The surface that this antibody Fv covers on a DUF985 domain-containing protein is made of strands and loops, with aromatic side chains lying among polar and charged ones. All structures and outcomes described here are model predictions, and none comes from an experiment.

Target sequence: MPLTAEQIIEMLELSPHPEGGHYRQTWAADAPEGTRPAGTCIYFLLKAGEQSHWHRVDAAEIWLWHAGAPLVLSLSATDEGPKQDLPLGPDLAAGERPQLVVPPGHWQAARSTGDWTLVSCTVSPGFRFEGFTLAPPEFDIP

Starting design: VH: QVQLVQSGAEVKKPGASVKVSCKAFGYTFTHYDIHWVRQAPGQGLEWVGWISPDSGRTNYAQKFQGRVTMTRDTSISTAYMELSRLRSDDTAVYYCARLEPEMQISDIWGQGTMVTVSS VL: DIQMTQSPSSVSASVGDRVTIACRASESKKIFVNWYQQRPGKAPQLLIYANMFLDSGVPSRFSGSGSGTDFTLTINSLQPEDFATYYCQQAYKDPPTFGGGTKLEIK

Backbone model:
């Protein structure tokens, strides 16, 4: 039987993320105290009706599709857009790609196209709070 | 079912050391950091430091550098905080809490361990 | 280190009142703030994370807001169980630092 989103959340020990969805950091590269790791990685799950709300990071982020429905990854270099919507998924013939890169400082948002989508997200150099910007709830890029 | 259980209260003399344990239940110990926060009687919360159970890396508040050591034993899912050269103003309840490493959220706290330093 | 300043240090209020507690960061950065409730003799409990999201099981009378350096916790229609001490904690920069606390007392 296929797994439900709730089963995946429990099995992978995922927690709610402020941007939306559920996540857990699975890896951070070792680094000397006070220095930025070379990379970090999380599991990330989006359910139907959830969004990863507009956010940006000060490093490159790679989204890697694992399971579930395809996901729409929206990108914009600017607050004004227009945004570019990119399909993250396994169907190469339909133009989906299982791996997409978000350049540093670009706005990104995401939504699943089905019941749920499971991905990994890497950030290189590693995620840090100072480099993370979450837009206000009403913020949108056309 | 997810919980942190700390060792019992301690009474120490000035100059001694104390080691407090924090045992994790109901979650994968290496998936979260553990940080220690103390509270002197009638006072607020004061951060002491954190340890990554996965790597063993630590970060200590400047006030405690040179007096605190945080360790862990992943085989029994237990973190430890040792504070040396105790003085009377170290009297406090010492809490451990799990710390989500990306967003610094502490959703689970131990019950606290009272450490009393008196002559 | 980022200093977190809470105000007021204490407030007296009645059941049914609305109370707002403020927390100010020493730097104007992209700060997220977590809020904790501590009842007398108990460990702190997570209440609000990332400025405004309620932890599981937290009643909707609690809300959080803020950005930049200024963050607030609001309790609408106080209940008897809400009389406790409240702490903010910045989630921007290691080390995570706490505000001095706000004690909410029954009038």
């Amino acid at each position: 039987m296929p797994l439900t989103a709730e089963q995946i959340i429990e099995m992978l020990e995922l927690s709610p993320h402020p941007e939306g969805g559920h996540y857990r950091q699975t890896w951070a590269a070792d680094a000397p105290e006070g220095t930025r790791p070379a990379g970090t990685c999380i599991y990330f799950l989006l359910k139907a009706g959830e969004q990863s709300h507009w956010h940006r990071v000060d490093a490159a982020e790679i989204w890697l599709w694992h399971a579930g429905a395809p996901l729409v990854l929206s990108l914009s270099a600017t607050d004004e857009g227009p945004k570019q919507d990119l399909p993250l998924g396994p169907d190469l013939a339909a133009g989906e790609r299982p791996q997409l890169v978000v350049p540093p400082g670009h706005w990104q948002a995401a939504r699943s196209t089905g019941d749920w989508t499971l991905v990994s997200c890497t950030v290189s150099p590693g995620f840090r709070f100072e480099g993370f910007t979450l837009a206000p709830p009403e913020f949108d890029i056309p | 079912q997810v919980q942190l259980v700390q060792s019992g209260a301690e009474v120490k003399k000035p100059g001694a050391s104390v080691k407090v344990s924090c045992k994790a239940f109901g979650y994968t110990f290496t998936h979260y950091d553990i940080h220690w926060v103390r509270q002197a009687p009638g006072q607020g919360l004061e951060w002491v430091g954190w340890i990554s159970p996965d790597s063993g890396r630590t970060n200590y508040a400047q006030k405690f550098q040179g007096r605190v050591t945080m360790t862990r034993d992943t085989s029994i899912s237990t973190a430890y905080m040792e504070l040396s050269r105790l003085r009377s103003d170290d009297t406090a309840v010492y809490y451990c809490a799990r710390l989500e490493p990306e967003m610094q959220i502490s959703d689970i706290w131990g019950q606290g361990t009272m450490v009393t330093v008196s002559s | 280190d980022i200093q977190m300043t809470q105000s007021p240090s204490s407030v007296s209020a009645s059941v049914g009142d609305r109370v707002t507690i403020a927390c100010r960061a020493s730097e104007s950065k992209k700060i997220f703030v977590n809020w904790y409730q501590q009842r007398p003799g108990k460990a702190p409990q997570l209440l609000i994370y990332a400025n405004m999201f309620l932890d599981s099981g937290v009643p909707s009378r609690f809300s959080g807001s803020g950005s930049g350096t200024d963050f607030t916790l609001t309790i609408n229609s106080l209940q008897p169980e809400d009389f406790a001490t409240y702490y903010c904690q910045q989630a921007y920069k290691d080390p995570p630092t706490f505000g001095g606390g706000t004690k909410l007392e029954i009038k």

Numbering is sequential along each chain. Binder residues are marked heavy or light, and residues without a chain name belong to the target. Each step is compared with the parent, the best design up to that point.

The first step, heavy H31Y, ranks better and becomes the parent. In CDR-H1, the histidine hydrogen-bonds to Glu13 and Arg24 and rests against the latter. Tyrosine gives up those bonds and lies against both residues, suggesting that a broad ring suits this patch better.

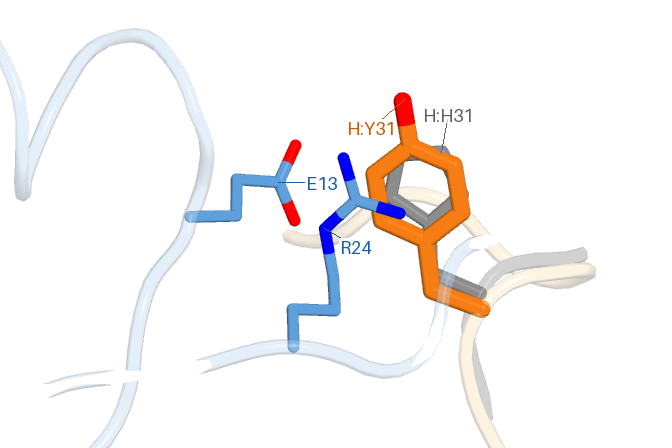
Heavy H31Y beside Glu13 and Arg24, with the old side chain gray, the new one orange and target residues blue. Only one of the repeated predictions is pictured each time, with dashes for its possible hydrogen bonds; a bond that most other predictions lack is treated as absent in the text.

Light Y92S with light D94E is predicted to boost binding, and both are carried forward. In CDR-L3, the tyrosine leans on Phe129 and Glu130, whereas serine only grazes Phe129. The glutamate replaces an aspartate that has no steady contact, and sits near the like-charged Glu33. These local changes do not explain the gain, although heavy Glu102 now packs against Gln25 and light Phe53 takes over Leu134 from light Phe32.

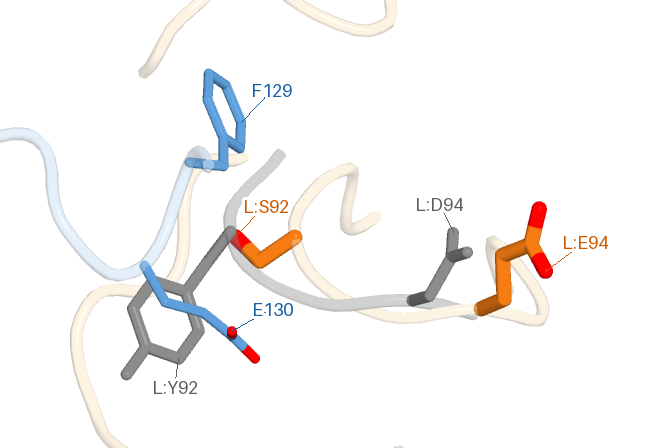
Light Y92S and D94E, with Phe129 and Glu130.

Heavy E102W with light A91S ranks far worse. The parent's CDR-H3 glutamate lies against Tyr23, Gln25 and Phe127 and hydrogen-bonds to Gln25, while the alanine just brushes Phe129. The variant cannot be placed reliably on the target. Tryptophan may be too bulky for the glutamate's site, but the two effects are not separated.

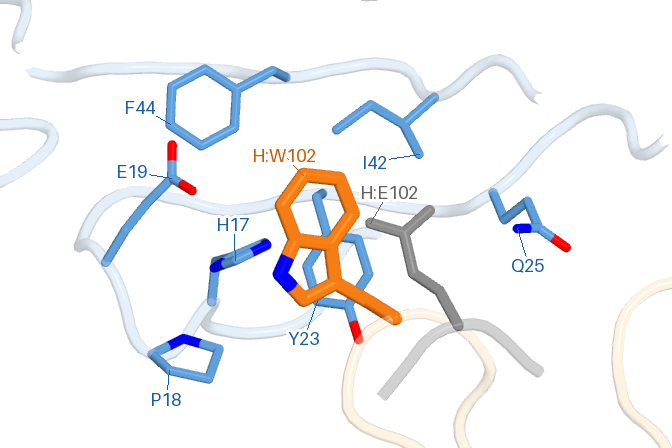
Heavy E102W overlaid on the parent's pose, near Tyr23 and Gln25.

With heavy E100F and heavy E102Y, predicted affinity decreases sharply. Heavy Glu100 normally packs against Tyr23 and hydrogen-bonds to it, so this pair exchanges bonded carboxylates for large rings. No dependable binding mode emerges, plausibly because CDR-H3 loses its polar anchors.

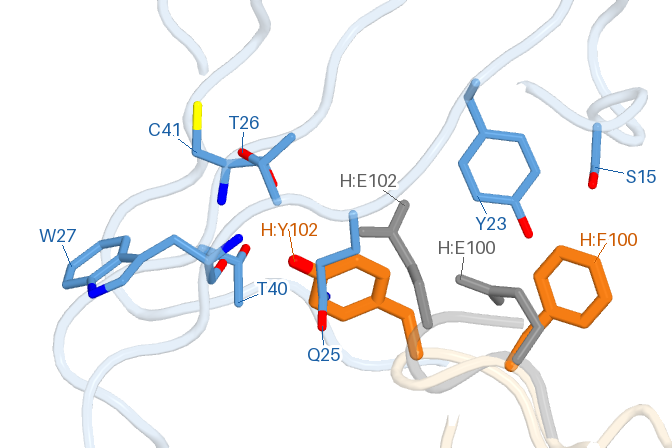
Heavy E100F and E102Y overlaid on the parent's pose, near Tyr23, Gln25 and Trp27.

Combining heavy Y31H and heavy E102I greatly underperforms in silico and leaves the pose uncertain. The histidine is tolerated in the starting design, so suspicion falls mainly on isoleucine, whose side chain cannot hydrogen-bond to Gln25.

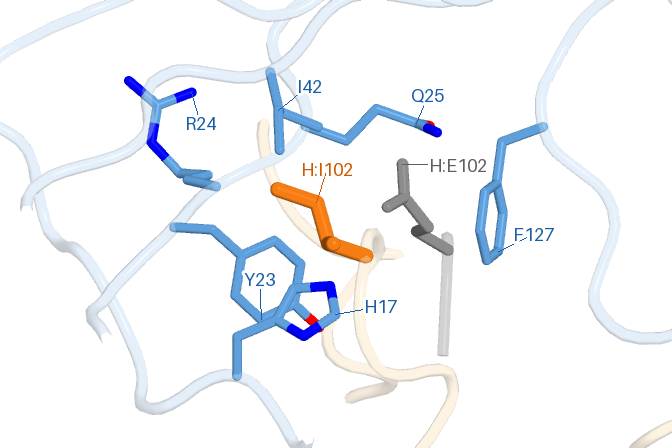
Heavy E102I overlaid on the parent's pose, near Tyr23, Gln25 and Phe127.

Light F32A outperforms the parent in silico and replaces it. This CDR-L1 position still packs against Phe129 with only a methyl group, so the ring appears dispensable and may crowd the site. Meanwhile, heavy Glu102 switches its hydrogen bond from Gln25 to His17.

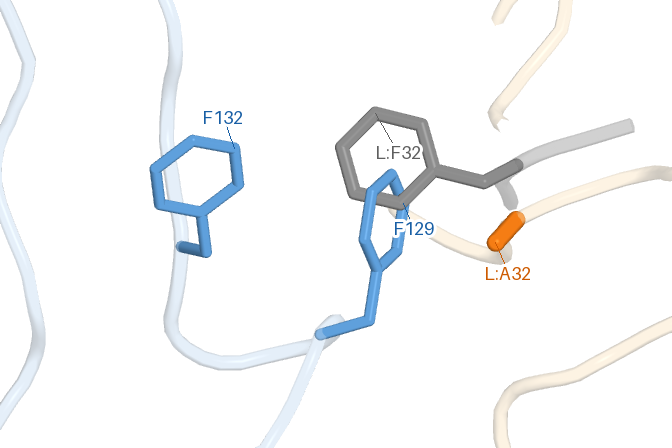
Light F32A, with Phe129 and Phe132.

Light N51Y with light S92H ranks worse. The histidine packs against Glu130 and hydrogen-bonds to it, and light Ala50 reaches Phe129, while the CDR-L2 tyrosine loses the asparagine's faint contact with Phe129. The contacts give no clear reason for the decline, and a new hydrogen bond evidently does not ensure a better rank.

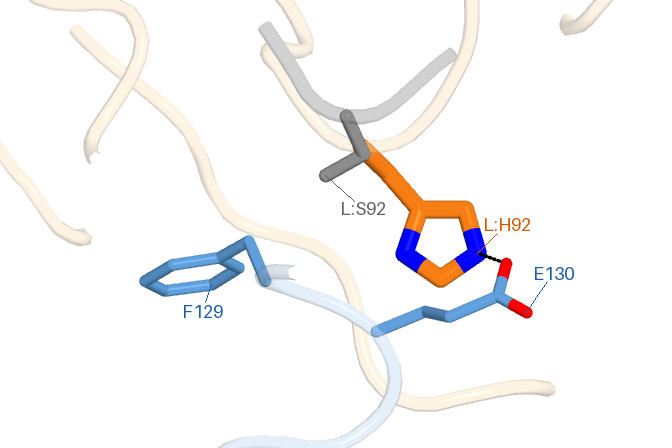
Light S92H, with Phe129 and Glu130.

Together, heavy E100I and light A32I are predicted to diminish binding severely, and no reliable pose results. One isoleucine removes the hydrogen bond to Tyr23, and the other puts a branched side chain where alanine meets Phe129. Either could contribute, although the earlier tolerance of light Phe32 points toward the lost glutamate.

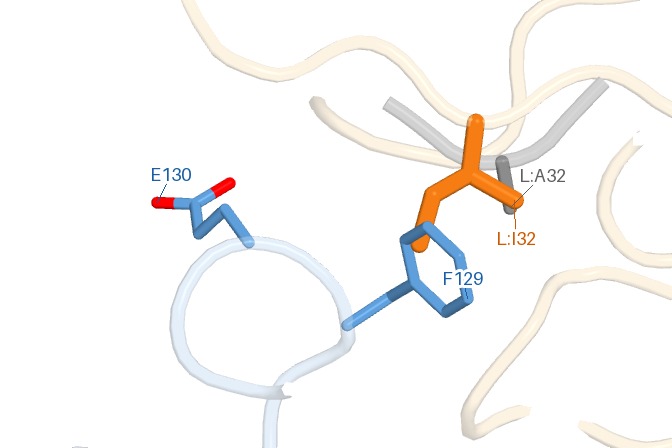
Light A32I overlaid on the parent's pose, near Phe129 and Glu130.

Predicted affinity decreases with heavy P101T and light S92M. Threonine trades the proline's packing against Gln25 for a hydrogen bond, and methionine meets Phe129 more fully than serine does. The proline may help hold CDR-H3 in shape, or the light-chain site may prefer a small residue.

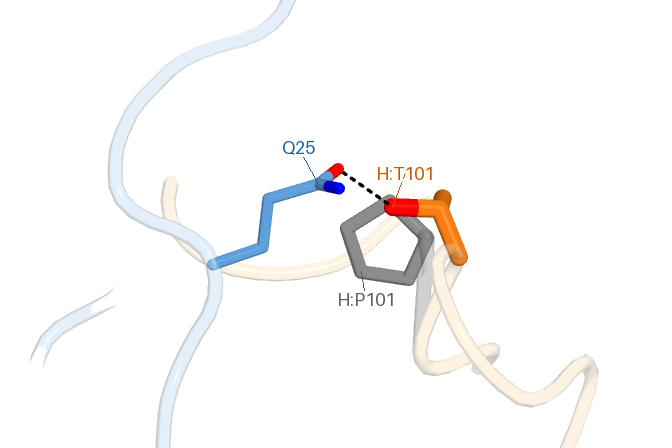
Heavy P101T beside Gln25.

Heavy I105K ranks better and is kept. The CDR-H3 isoleucine only skims Tyr23, and lysine makes no lasting contact. Light Ala50 gains packing against Phe129, but heavy Met103 loses it, heavy Glu102 no longer packs against Gln25, and light Lys30 loses its hydrogen bond to Thr133. These shifts do not account for the gain, though a polar residue may suit this peripheral position.

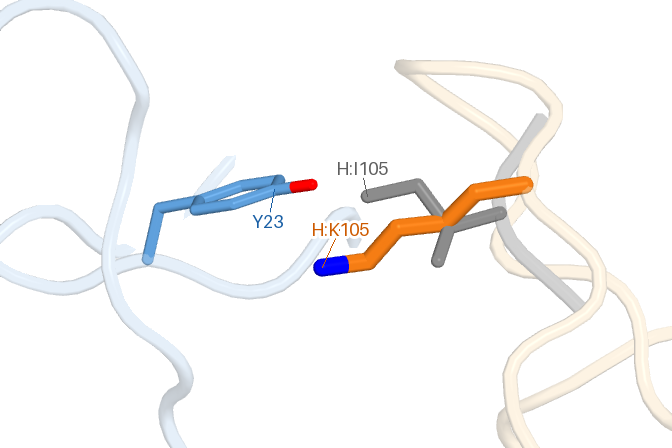
Heavy I105K beside Tyr23.

Heavy N59K with heavy E102Y ranks far worse, with no convincing placement on the target. In the parent, the CDR-H2 asparagine hydrogen-bonds to Glu33, and the glutamate bonds to His17 while lying against Tyr23 and Phe127. Lysine could in principle pair with Glu33, which makes the loss of heavy Glu102 again the likelier cause.

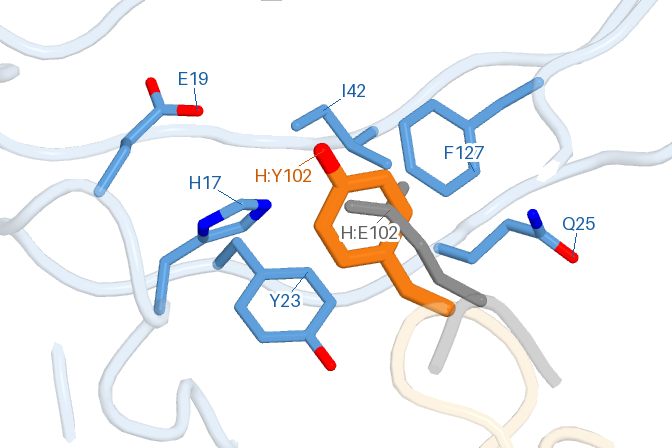
Heavy E102Y overlaid on the parent's pose, near His17, Tyr23 and Phe127.

Heavy T28R is predicted to diminish binding. The CDR-H1 backbone keeps its hydrogen bond to Glu13, but the threonine's side-chain bond gives way to packing. A short, well-placed hydroxyl seems to serve Glu13 better than a long, flexible side chain of opposite charge.

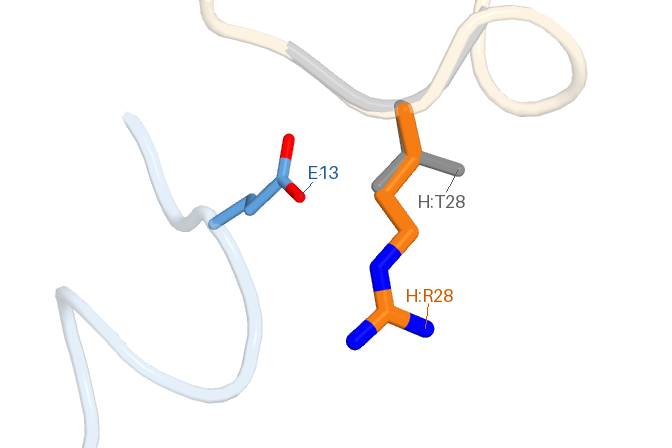
Heavy T28R beside Glu13.

The pairing of light F53Y and light S92L underperforms in silico. In CDR-L2, tyrosine preserves the phenylalanine's contacts with Pro18 and Leu134. Leucine adds only a glancing contact with Glu130, where the parent's serine has no steady partner. The contacts leave the loss unexplained.

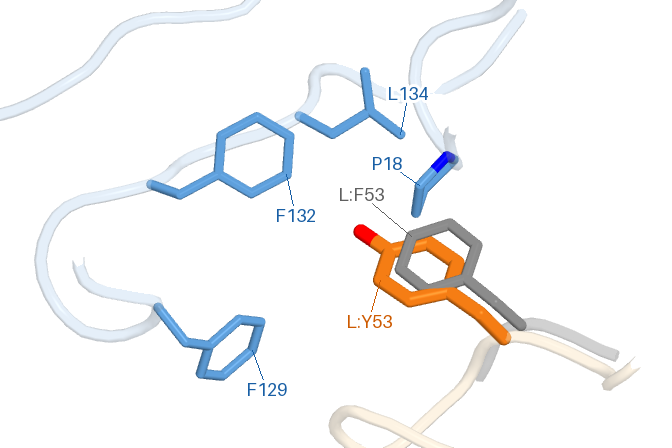
Light F53Y, with Pro18, Phe129, Phe132 and Leu134.

Light D55Q leaves the ranking essentially unchanged, and the parent stays. Neither side chain engages the target steadily, so this CDR-L2 charge seems to matter little.

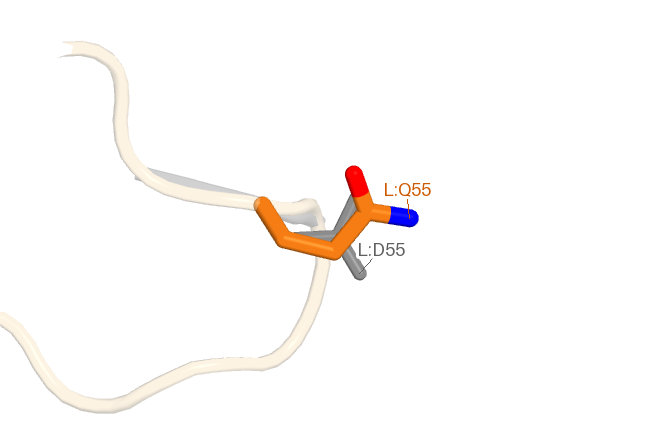
Light D55Q, with no target residue close enough to draw.

Heavy Y31F ranks about level with the parent and is not adopted. Phenylalanine lies against Glu13 and Arg24 as tyrosine does, implying that the ring matters more than its hydroxyl.

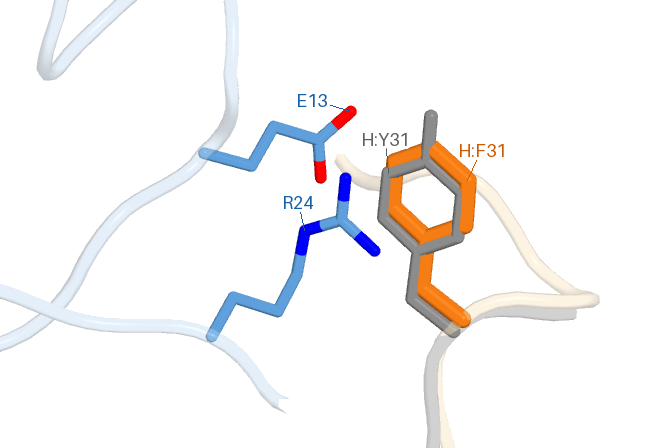
Heavy Y31F, with Glu13 and Arg24.

When heavy Y31F is joined by light K93D, predicted affinity holds roughly steady, and the parent is retained. The ring keeps the same partners, while aspartate loses the CDR-L3 lysine's marginal contact with Glu130. Since heavy Y31F alone is neutral, the charge reversal appears neutral too.

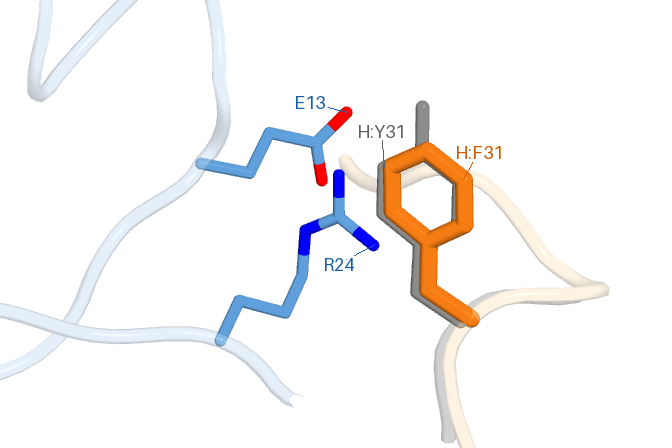
Heavy Y31F in the paired variant, with Glu13 and Arg24.

With heavy R57K and heavy M103F, predicted affinity increases, and both are kept. In CDR-H3, the methionine contacts Pro18 and Phe127, and phenylalanine extends this to His17, Tyr23 and Phe129. In CDR-H2, lysine loses the arginine's hydrogen bond to the Ala31 backbone. Heavy Glu102 moves its hydrogen bond back to Gln25, and light Lys30 bonds to the backbone of Glu130 instead of Phe132. Fuller packing in the aromatic cluster is a plausible explanation, though neither substitution is tested alone.

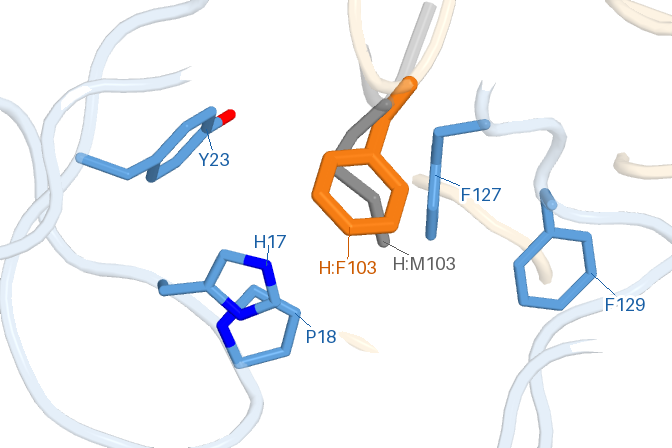
Heavy M103F among His17, Pro18, Tyr23, Phe127 and Phe129.

This variant is the best of the series, ranking far better than the start with a confidently predicted interface. It carries heavy H31Y, R57K, M103F and I105K, and light F32A, Y92S and D94E.

Final design: VH: QVQLVQSGAEVKKPGASVKVSCKAFGYTFTYYDIHWVRQAPGQGLEWVGWISPDSGKTNYAQKFQGRVTMTRDTSISTAYMELSRLRSDDTAVYYCARLEPEFQKSDIWGQGTMVTVSS VL: DIQMTQSPSSVSASVGDRVTIACRASESKKIAVNWYQQRPGKAPQLLIYANMFLDSGVPSRFSGSGSGTDFTLTINSLQPEDFATYYCQQASKEPPTFGGGTKLEIK

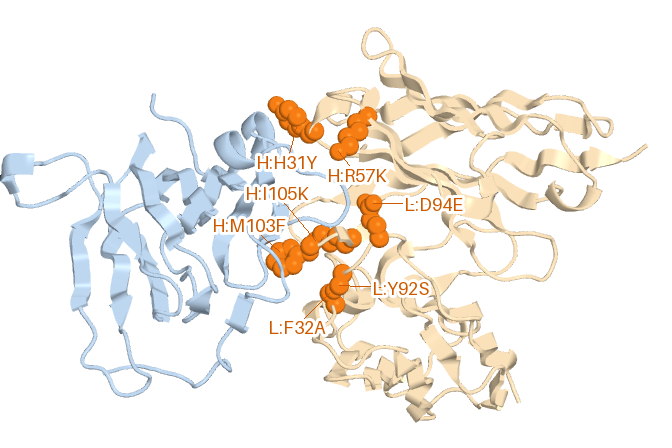
The final complex, with the target pale blue, the binder pale orange and side chains that differ from the start as orange spheres.

The predictions favor an interface centered on CDR-H3, with heavy Glu100 bonded to Tyr23, heavy Pro101 against Gln25, heavy Glu102 bonded to Gln25 or His17, and heavy Phe103 among the target's rings. Around this core, they favor the hydroxyl of heavy Thr28 at Glu13, tyrosine or phenylalanine at heavy 31, and alanine at light 32 beside Phe129. Serine appears preferable at light 92, although all the evidence there comes from paired substitutions. The best design also retains heavy Asn59 bonded to Glu33 and light Phe53 against Pro18 and Leu134. At the margins, lysine is favored over isoleucine at heavy 105, and light 55 and 93 tolerate the changes tried.

The predictions argue against arginine at heavy 28 and, less directly, larger residues at light 92. Above all, they disfavor replacing heavy Glu100 or heavy Glu102 with aromatic or branched hydrophobic residues, since every variant that does so ranks far worse, whatever substitution accompanies it.